Client: The target is a vigilin-like protein from Euteleostomi: ENERTKDLIVEQRFHRTIIGQKGEKIKEVRDKFPEVIINFPDPSQKSDIVQLRGPKNEVEKCAKFLQKIIADLIENSFSLSVPIFKQFHKNIIGKGGANIKKVRL

The starting antibody Fv, with heavy (H:) and light (L:) chains each numbered sequentially, is: VH: EVQLQESGTELVKPGASVKISCKASGYVSPNAVIHWVKQRPEQGLEWIGYIDLSDGETKYNEKFKVKATLTADQSSSTAYMQLNSLTSEDSAVYFCKRLEKDKPGEAYWGQGTTLTVSS VL: DIELTQSPSSLSASLGGKVTITCKASQDLEDDVGWYQHKPGKGPRLLIHYAALLLPGIPSRFRGSGSGRDYSFSISNLEGGDIATYYCLQHYDGITFGGGTKLEIK

Backbone model:
């Protein structure tokens, strides 16, 4: 009766990570929201849409939960690149700071 | 509803080229991916490649990288596959599959193009 | 190139029964395996992707399992509408189909 369909924008590159090996990660989400159907697109579709279907309130809760996971994935993907760049930058300038002290030695 | 119409039956000579079309009708989205699949009776299905209509990106099965060229004309909602240097091994039924990236779970298949390469 | 060895090539089973089809890969696929149903006169239909996830609208009597190089697909409570050729496929790098399994129901 109060069923809702909601489309989440999730870049396809993150679908695998949300699903997890053997579906173990998505199973945790489904266990938390057992009335919500979470449908991932056909991989060959190259779609950035994950569809939620179920009771209105549960769909909204599940969407917010997934959106936090997606936000963390985007941040961690960006942060992994940024820490590597920062570590490389530290090795040139930060080690340059330490190396500058050693060079004066 | 979207319907795909492929080229009809093609009879061609060895060494020639053929261009198979896959035209979408109905209300179509330019944000789609077209896959091409080859079917021979005793060999089952082989994936040829795809073309992404949104940006023209293509990807090919290595076995078909020289044999096939995938293109598209968005103004006519038509995808094309050109097959070159035809031999009898290219005789098969060729299917296009359209997947609209904004409609998860929706897939449309052409009716198949029967290609016969004979002298 | 990734190779898939699908077994058996044909099956015969009774209405209401259960069948199992296997698919062995030449390398670890990390669960990037799907299962297609192909009926005469219709386009192929993807039933399962990511080894075990049903696509929307696919009945739960279709099941996928496995990991690494070894995957399986089963159909329970067989119906006449299940007469088809079934293909495993990998979606790890491009697409490769298995050789197919023709299912007949007595």

Consultant: Every structure and change in binding here is predicted rather than measured.

Client: Is the first trial, H:K101T + L:H49I, a gain or a loss for binding?

Consultant: A large predicted loss. In the starting design, H:K101 lies against target K46, and its backbone hydrogen-bonds to S47. L:H49 rests on target F40, P41 and P43 and bonds to the P41 backbone, which an isoleucine side chain cannot do. The variant has no reliable bound structure, so either replacement could be responsible. The starting design remains the parent.

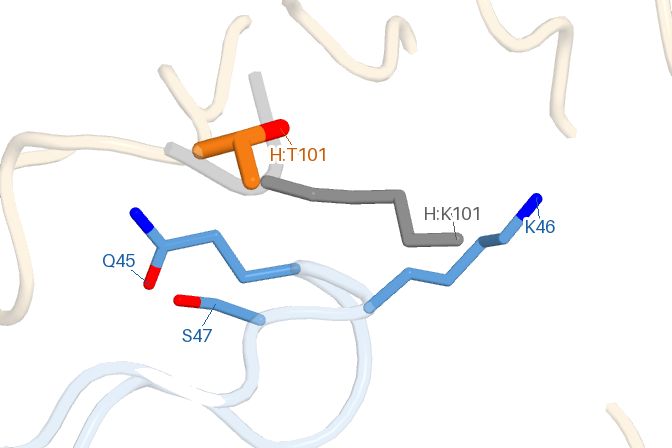
H:K101T beside target Q45, K46 and S47, with the old side chain gray, the new one orange and target residues blue. The close-ups each come from a single predicted structure, whose polar contacts are dashed; the text follows the consensus of the predictions, so the two can differ.

Client: Does H:K103E + H:E106K favour or disfavour binding?

Consultant: It is predicted to do neither, so the parent stays. H:103 bonds to target Q45 through its backbone with either side chain, and H:106 only grazes Q45 before and after, which may be why the charge reversals are tolerated. Elsewhere, H:P104 gains a backbone bond to target N39, while L:H49 loses its bond to P41.

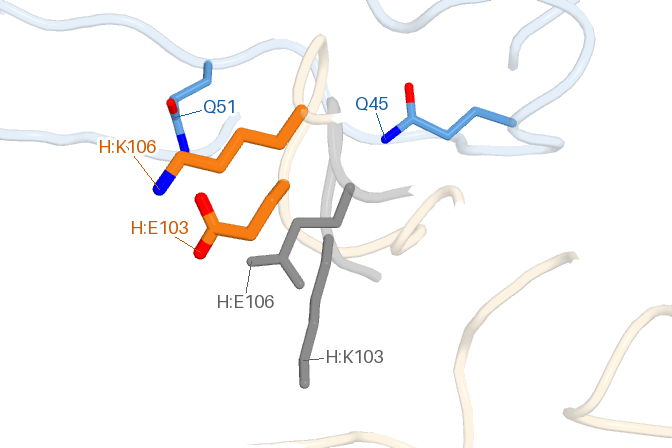
H:K103E + H:E106K with target Q45 and Q51.

Client: True or false: H:D52I + H:K103I would cost some binding.

Consultant: True, the predicted loss is large, and the variant cannot be placed with confidence. H:D52 forms a salt bridge with target K46, which isoleucine cannot replace. Since H:K103 makes its contact through the backbone, the missing acid is the likelier cause, though it is not tested alone.

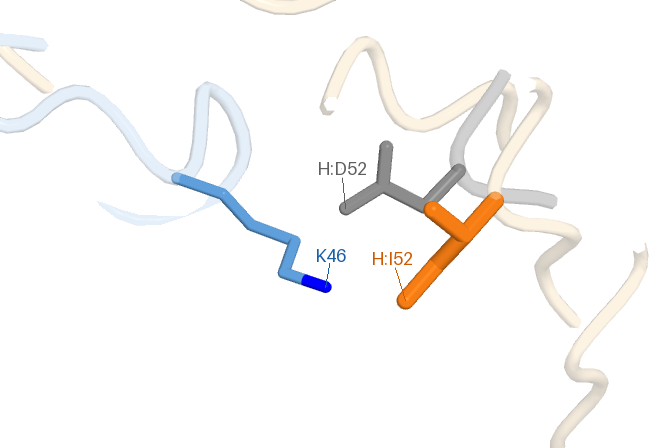
H:D52I near target K46, with the variant laid onto the parent's pose.

Client: In your view, is H:G105N + L:D31E a gain or a loss?

Consultant: A large predicted gain, and this becomes the parent. L:E31 keeps the aspartate's hydrogen bond to the target K22 backbone, adds packing on Q21 and bonds to R16 through its own backbone. Glutamate's extra reach plausibly helps. H:N105 only brushes target N39, F40 and Q45, where glycine made a backbone bond to Q45. Meanwhile, L:H49 switches its hydrogen bond from target P41 to D42, and H:K97 loses its salt bridge to D42. Neither replacement can take the credit alone.

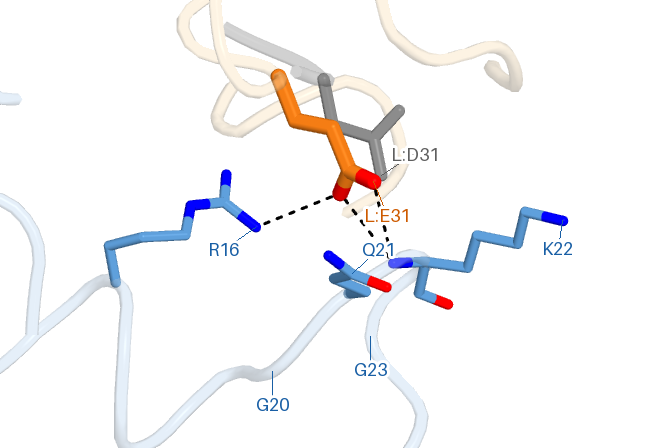
L:D31E with target R16, Q21 and K22.

Client: Comment on whether H:P104I + L:L53F favours binding.

Consultant: It disfavours binding in the prediction. H:I104 keeps proline's contacts with target P41 and Q51 but trades I49 for N39. L:F53 extends beyond target I19 to I26 and R30. However, L:E31 loses its bond to target K22, and L:H49 switches back from D42 to P41, suggesting that the added bulk disturbs the fit elsewhere.

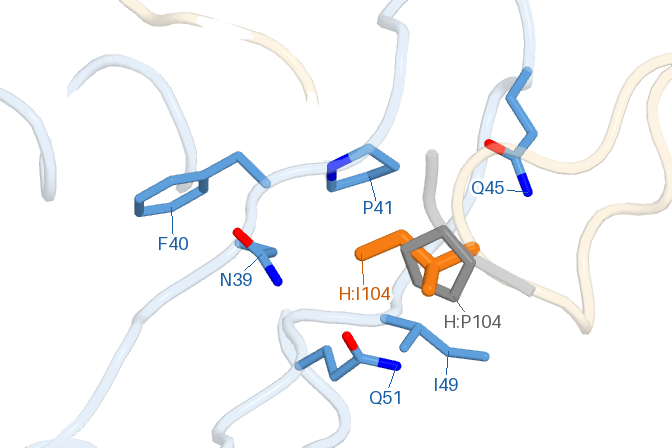
H:P104I among target N39, P41, I49 and Q51.

Client: True or false: H:K101W + H:D102V would weaken binding.

Consultant: True, predicted binding falls sharply, with no dependable pose. H:K101 packs against target K46 despite their like charges, while H:D102 hardly reaches target I49. Removing the repulsion might seem useful, but two hydrophobic replacements may suit this polar loop poorly.

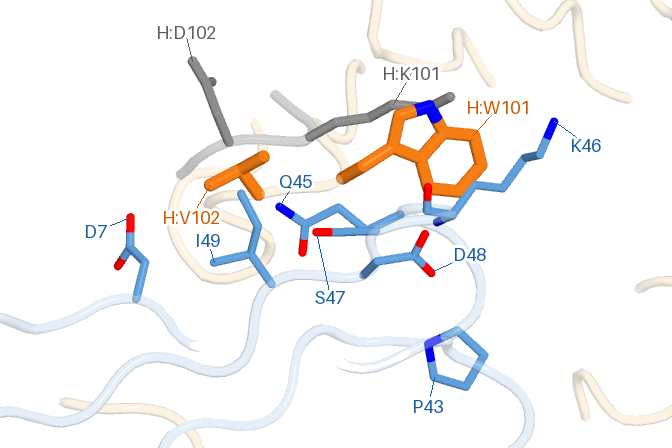
H:K101W + H:D102V overlaid on the parent's pose, near target K46, S47 and I49.

Client: Is H:Y50L + H:E100N a gain or a loss?

Consultant: Seemingly neither; the prediction is a wash, and the parent stays. Leucine packs against target K46 as tyrosine does, and H:N100 preserves the backbone bond to target Q45. Both replacements appear able to do the existing jobs.

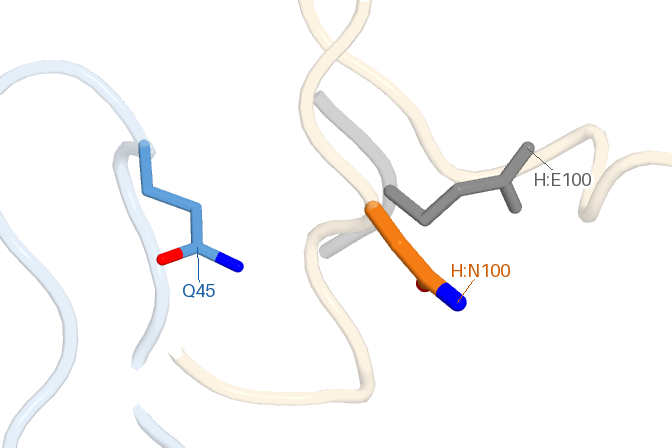
H:E100N beside target Q45.

Client: Does H:E100D + L:H91N favour or disfavour binding?

Consultant: It favours predicted binding, and both replacements carry forward. Where L:H91 simply rests on target P43, asparagine also meets S44 and hydrogen-bonds to D42. A small amide is a suitable donor for that carboxylate. H:D100 keeps the backbone bond to target Q45, so the contacts point toward the light-chain change without isolating it.

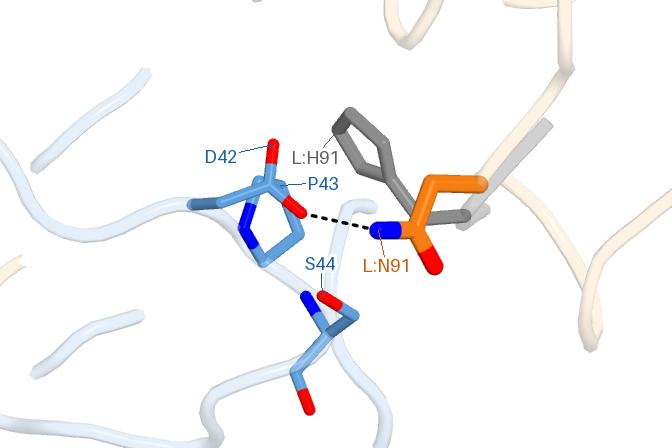
L:H91N with target D42, P43 and S44.

Client: True or false: L:H49Y + L:L53A would cost binding.

Consultant: True, and the computed cost is large. L:H49 touches target F40 and hydrogen-bonds to D42. Tyrosine spreads across F40 to P43 but bonds to the F40 backbone instead. L:A53 loses leucine's hold on target I19, and H:P104 and H:N105 both lose bonds to target N39. Broader ring contact apparently cannot make up for these losses.

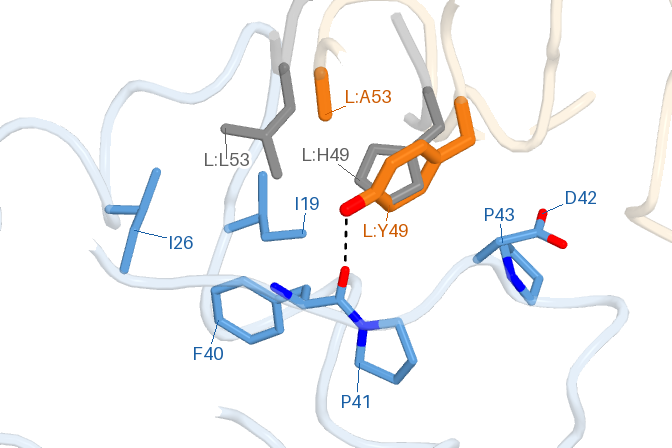
L:H49Y + L:L53A with target I19 and F40 to P43.

Client: Would you call H:V33G + H:Y50F a gain or a loss?

Consultant: A large predicted loss, leaving no trustworthy pose. Both parent residues press against target K46. Glycine removes a side chain and loosens the backbone, while phenylalanine removes only a hydroxyl. The earlier tolerance of leucine at H:50 makes the glycine the stronger suspect.

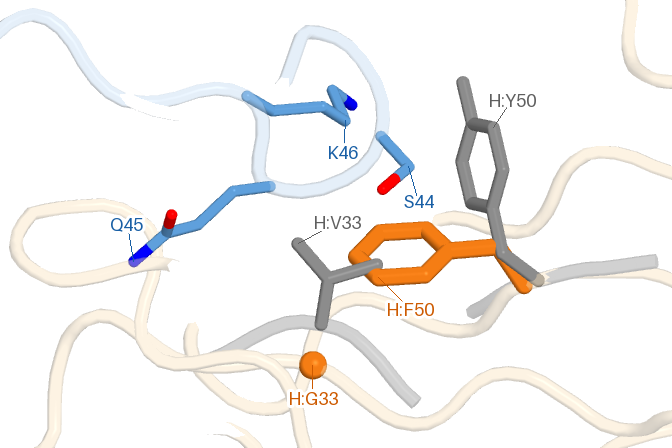
H:V33G + H:Y50F overlaid on the parent's pose, beside target S44, Q45 and K46.

Client: Comment on how H:N105L + L:Y50F affects binding.

Consultant: It strongly disfavours modelled binding. In the current parent, H:N105 hydrogen-bonds to target N39 and the backbones of F40 and D42, while L:Y50 lies against target R16, I19 and P43. The variant shifts its pose, with H:L105 on target I9 and L:F50 on target R104. Losing the amide and hydroxyl may remove anchors for the original arrangement.

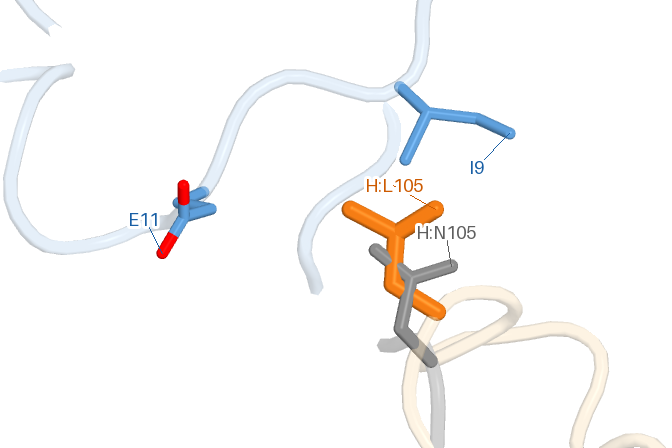
H:N105L near target I9 and E11, with the parent laid onto the new pose.

Client: True or false: H:D102S + L:L53H would lose some binding.

Consultant: True, a great deal by prediction, and no clear pose emerges. H:D102 only skims target I49, though it could help shape its own loop. L:L53 makes a hydrophobic contact with target I19, for which the more polar histidine may be a poor substitute.

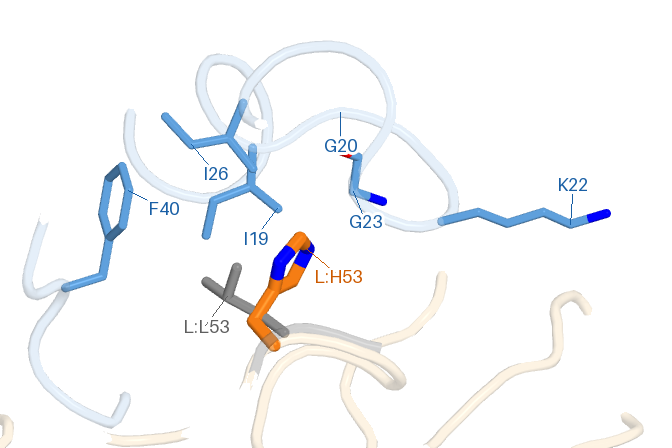
L:L53H overlaid on the parent's pose, near target I19, I26 and F40.

Client: Is H:E57D + L:Y50T a gain or a loss?

Consultant: A predicted loss. H:D57 preserves the salt bridge to target K46, but L:T50 retains only target I19, giving up the ring's contacts with R16 and P43. The salt bridge to R16 passes from L:E31 to L:E30, and L:H49 loses its bond to target D42. Threonine is probably too small to span this surface.

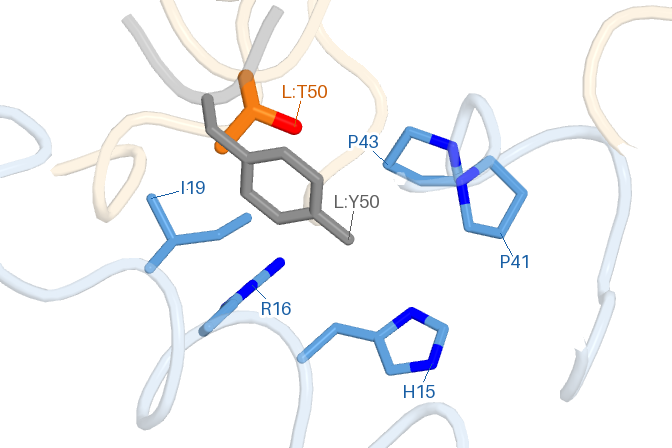
L:Y50T with target R16, I19 and P43.

Client: Does H:P104N + L:P56R favour or disfavour binding?

Consultant: It is predicted to disfavour binding heavily, with no credible placement. H:P104 sits against target P41, I49 and Q51 and makes a backbone bond to N39, while L:P56 touches target I37 and N39. Exchanging both rigid rings for flexible polar side chains may sacrifice loop shape as well as packing.

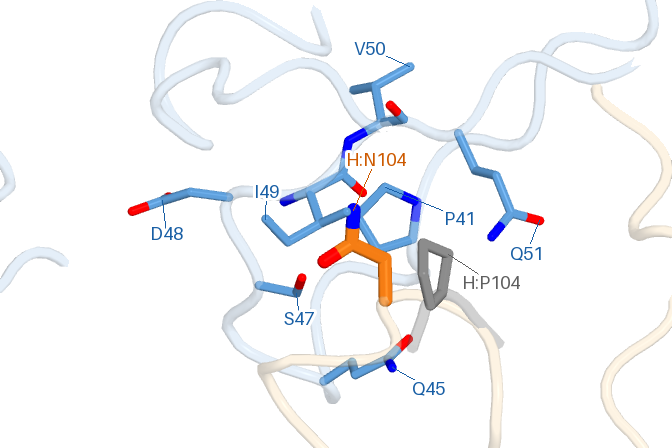
H:P104N overlaid on the parent's pose, near target P41, I49 and Q51.

Client: True or false: H:L99E + L:D32Y would cost binding.

Consultant: False; it gains predicted binding and becomes the parent. H:E99 keeps leucine's packing on target S44 and Q45 and adds hydrogen bonds to S44 and the Q45 backbone, as suits a carboxylate facing polar groups. L:D32 scarcely reaches target R16, whereas tyrosine lies against both R16 and P43. Either replacement, or both, could supply the gain.

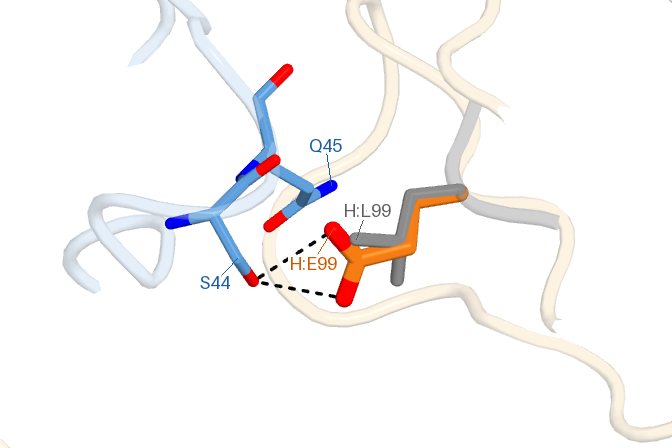
H:L99E beside target S44 and Q45.

Client: Is H:K101Q + H:P104A a gain or a loss, in your view?

Consultant: A large expected loss, without a reliable complex. H:K101 contacts target K46 and S47, and H:P104 fits against target N39, P41, I49 and Q51. Alanine offers less surface and rigidity, and glutamine removes a charge. Every trial changing either position fares worse, although none changes one alone.

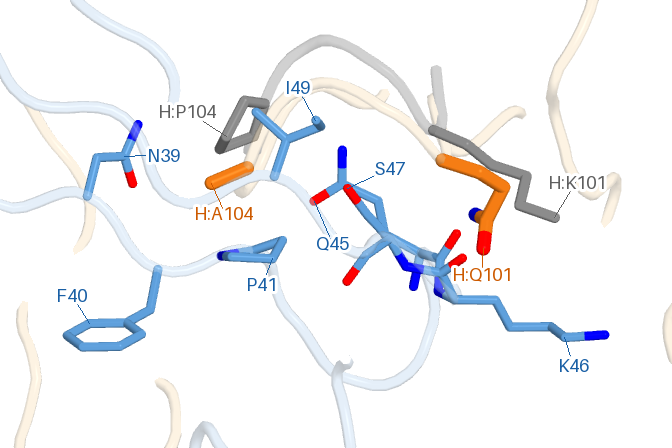
H:K101Q + H:P104A overlaid on the parent's pose, near target N39, P41, K46 and I49.

Client: Comment on whether H:H35R + L:P56L favours binding.

Consultant: It markedly disfavours computed binding, and the pose is uncertain. H:H35 nestles against target S44 and bonds to its backbone, a spot where arginine may be too long. L:P56 touches target N39, and leucine there could alter the loop's shape.

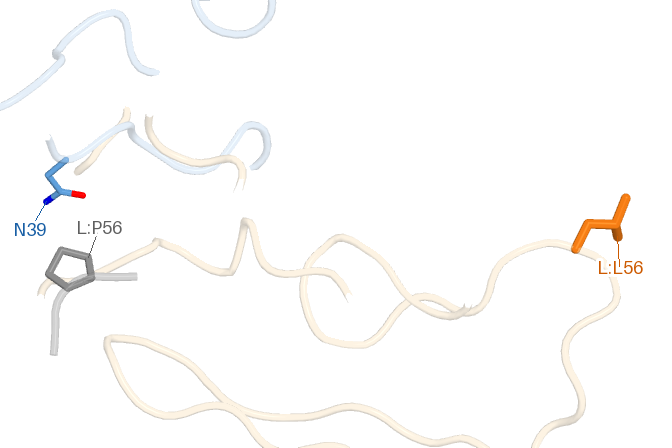
L:P56L overlaid on the parent's pose, beside target N39.

Client: True or false: H:Y50N + H:K103Q would reduce binding.

Consultant: True, the predicted drop is steep, with no convincing pose. H:Y50 now hydrogen-bonds to target K46 as well as packing against it. Asparagine may lack the nonpolar surface that tyrosine and leucine provide. Glutamine could in principle keep the H:K103 backbone bond to target Q45, so H:50 is the likelier source.

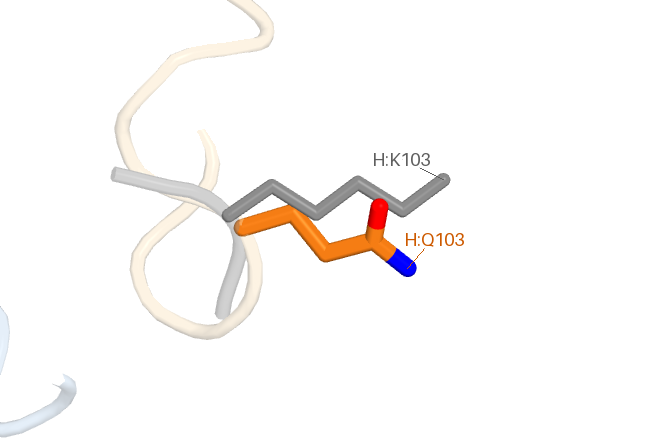
H:K103Q overlaid on the parent's pose, with no target residue close enough to draw.

Client: Which design is best overall?

Consultant: The one carrying H:L99E + H:E100D + H:G105N + L:D31E + L:D32Y + L:H91N. It has a confidently modelled interface and is predicted to bind far better than the start. Its sequence is: VH: EVQLQESGTELVKPGASVKISCKASGYVSPNAVIHWVKQRPEQGLEWIGYIDLSDGETKYNEKFKVKATLTADQSSSTAYMQLNSLTSEDSAVYFCKREDKDKPNEAYWGQGTTLTVSS VL: DIELTQSPSSLSASLGGKVTITCKASQDLEEYVGWYQHKPGKGPRLLIHYAALLLPGIPSRFRGSGSGRDYSFSISNLEGGDIATYYCLQNYDGITFGGGTKLEIK

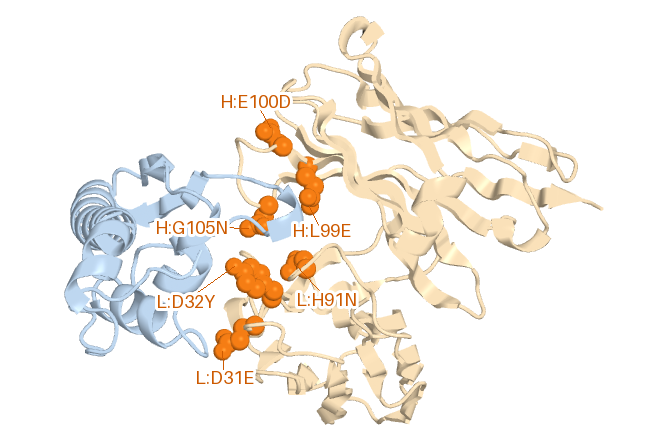
The whole final complex, with the target pale blue, the binder pale orange and side chains that differ from the start as orange spheres.

Client: What does this target want from a binder?

Consultant: The predictions favour hydrogen-bonding partners along target N39 to Q45: asparagine at H:105 and L:91, glutamate at H:99, and histidine at H:35 and L:49. Around target K46, they favour acids at H:52 and H:57, with packing from H:V33, H:K101 and tyrosine or leucine at H:50. For target R16, I19 and their neighbours, they favour glutamate at L:31, tyrosines at L:32 and L:50, and leucine at L:53. H:100 and H:103 bond through their backbones and tolerate at least some side-chain changes.

Because the replacements come in pairs, these individual preferences are inferences. With that limit, the predictions argue against replacing the prolines at H:104 and L:56, markedly shrinking side chains that pack against the target, or putting hydrophobic residues where a salt bridge or side-chain hydrogen bond holds the interface.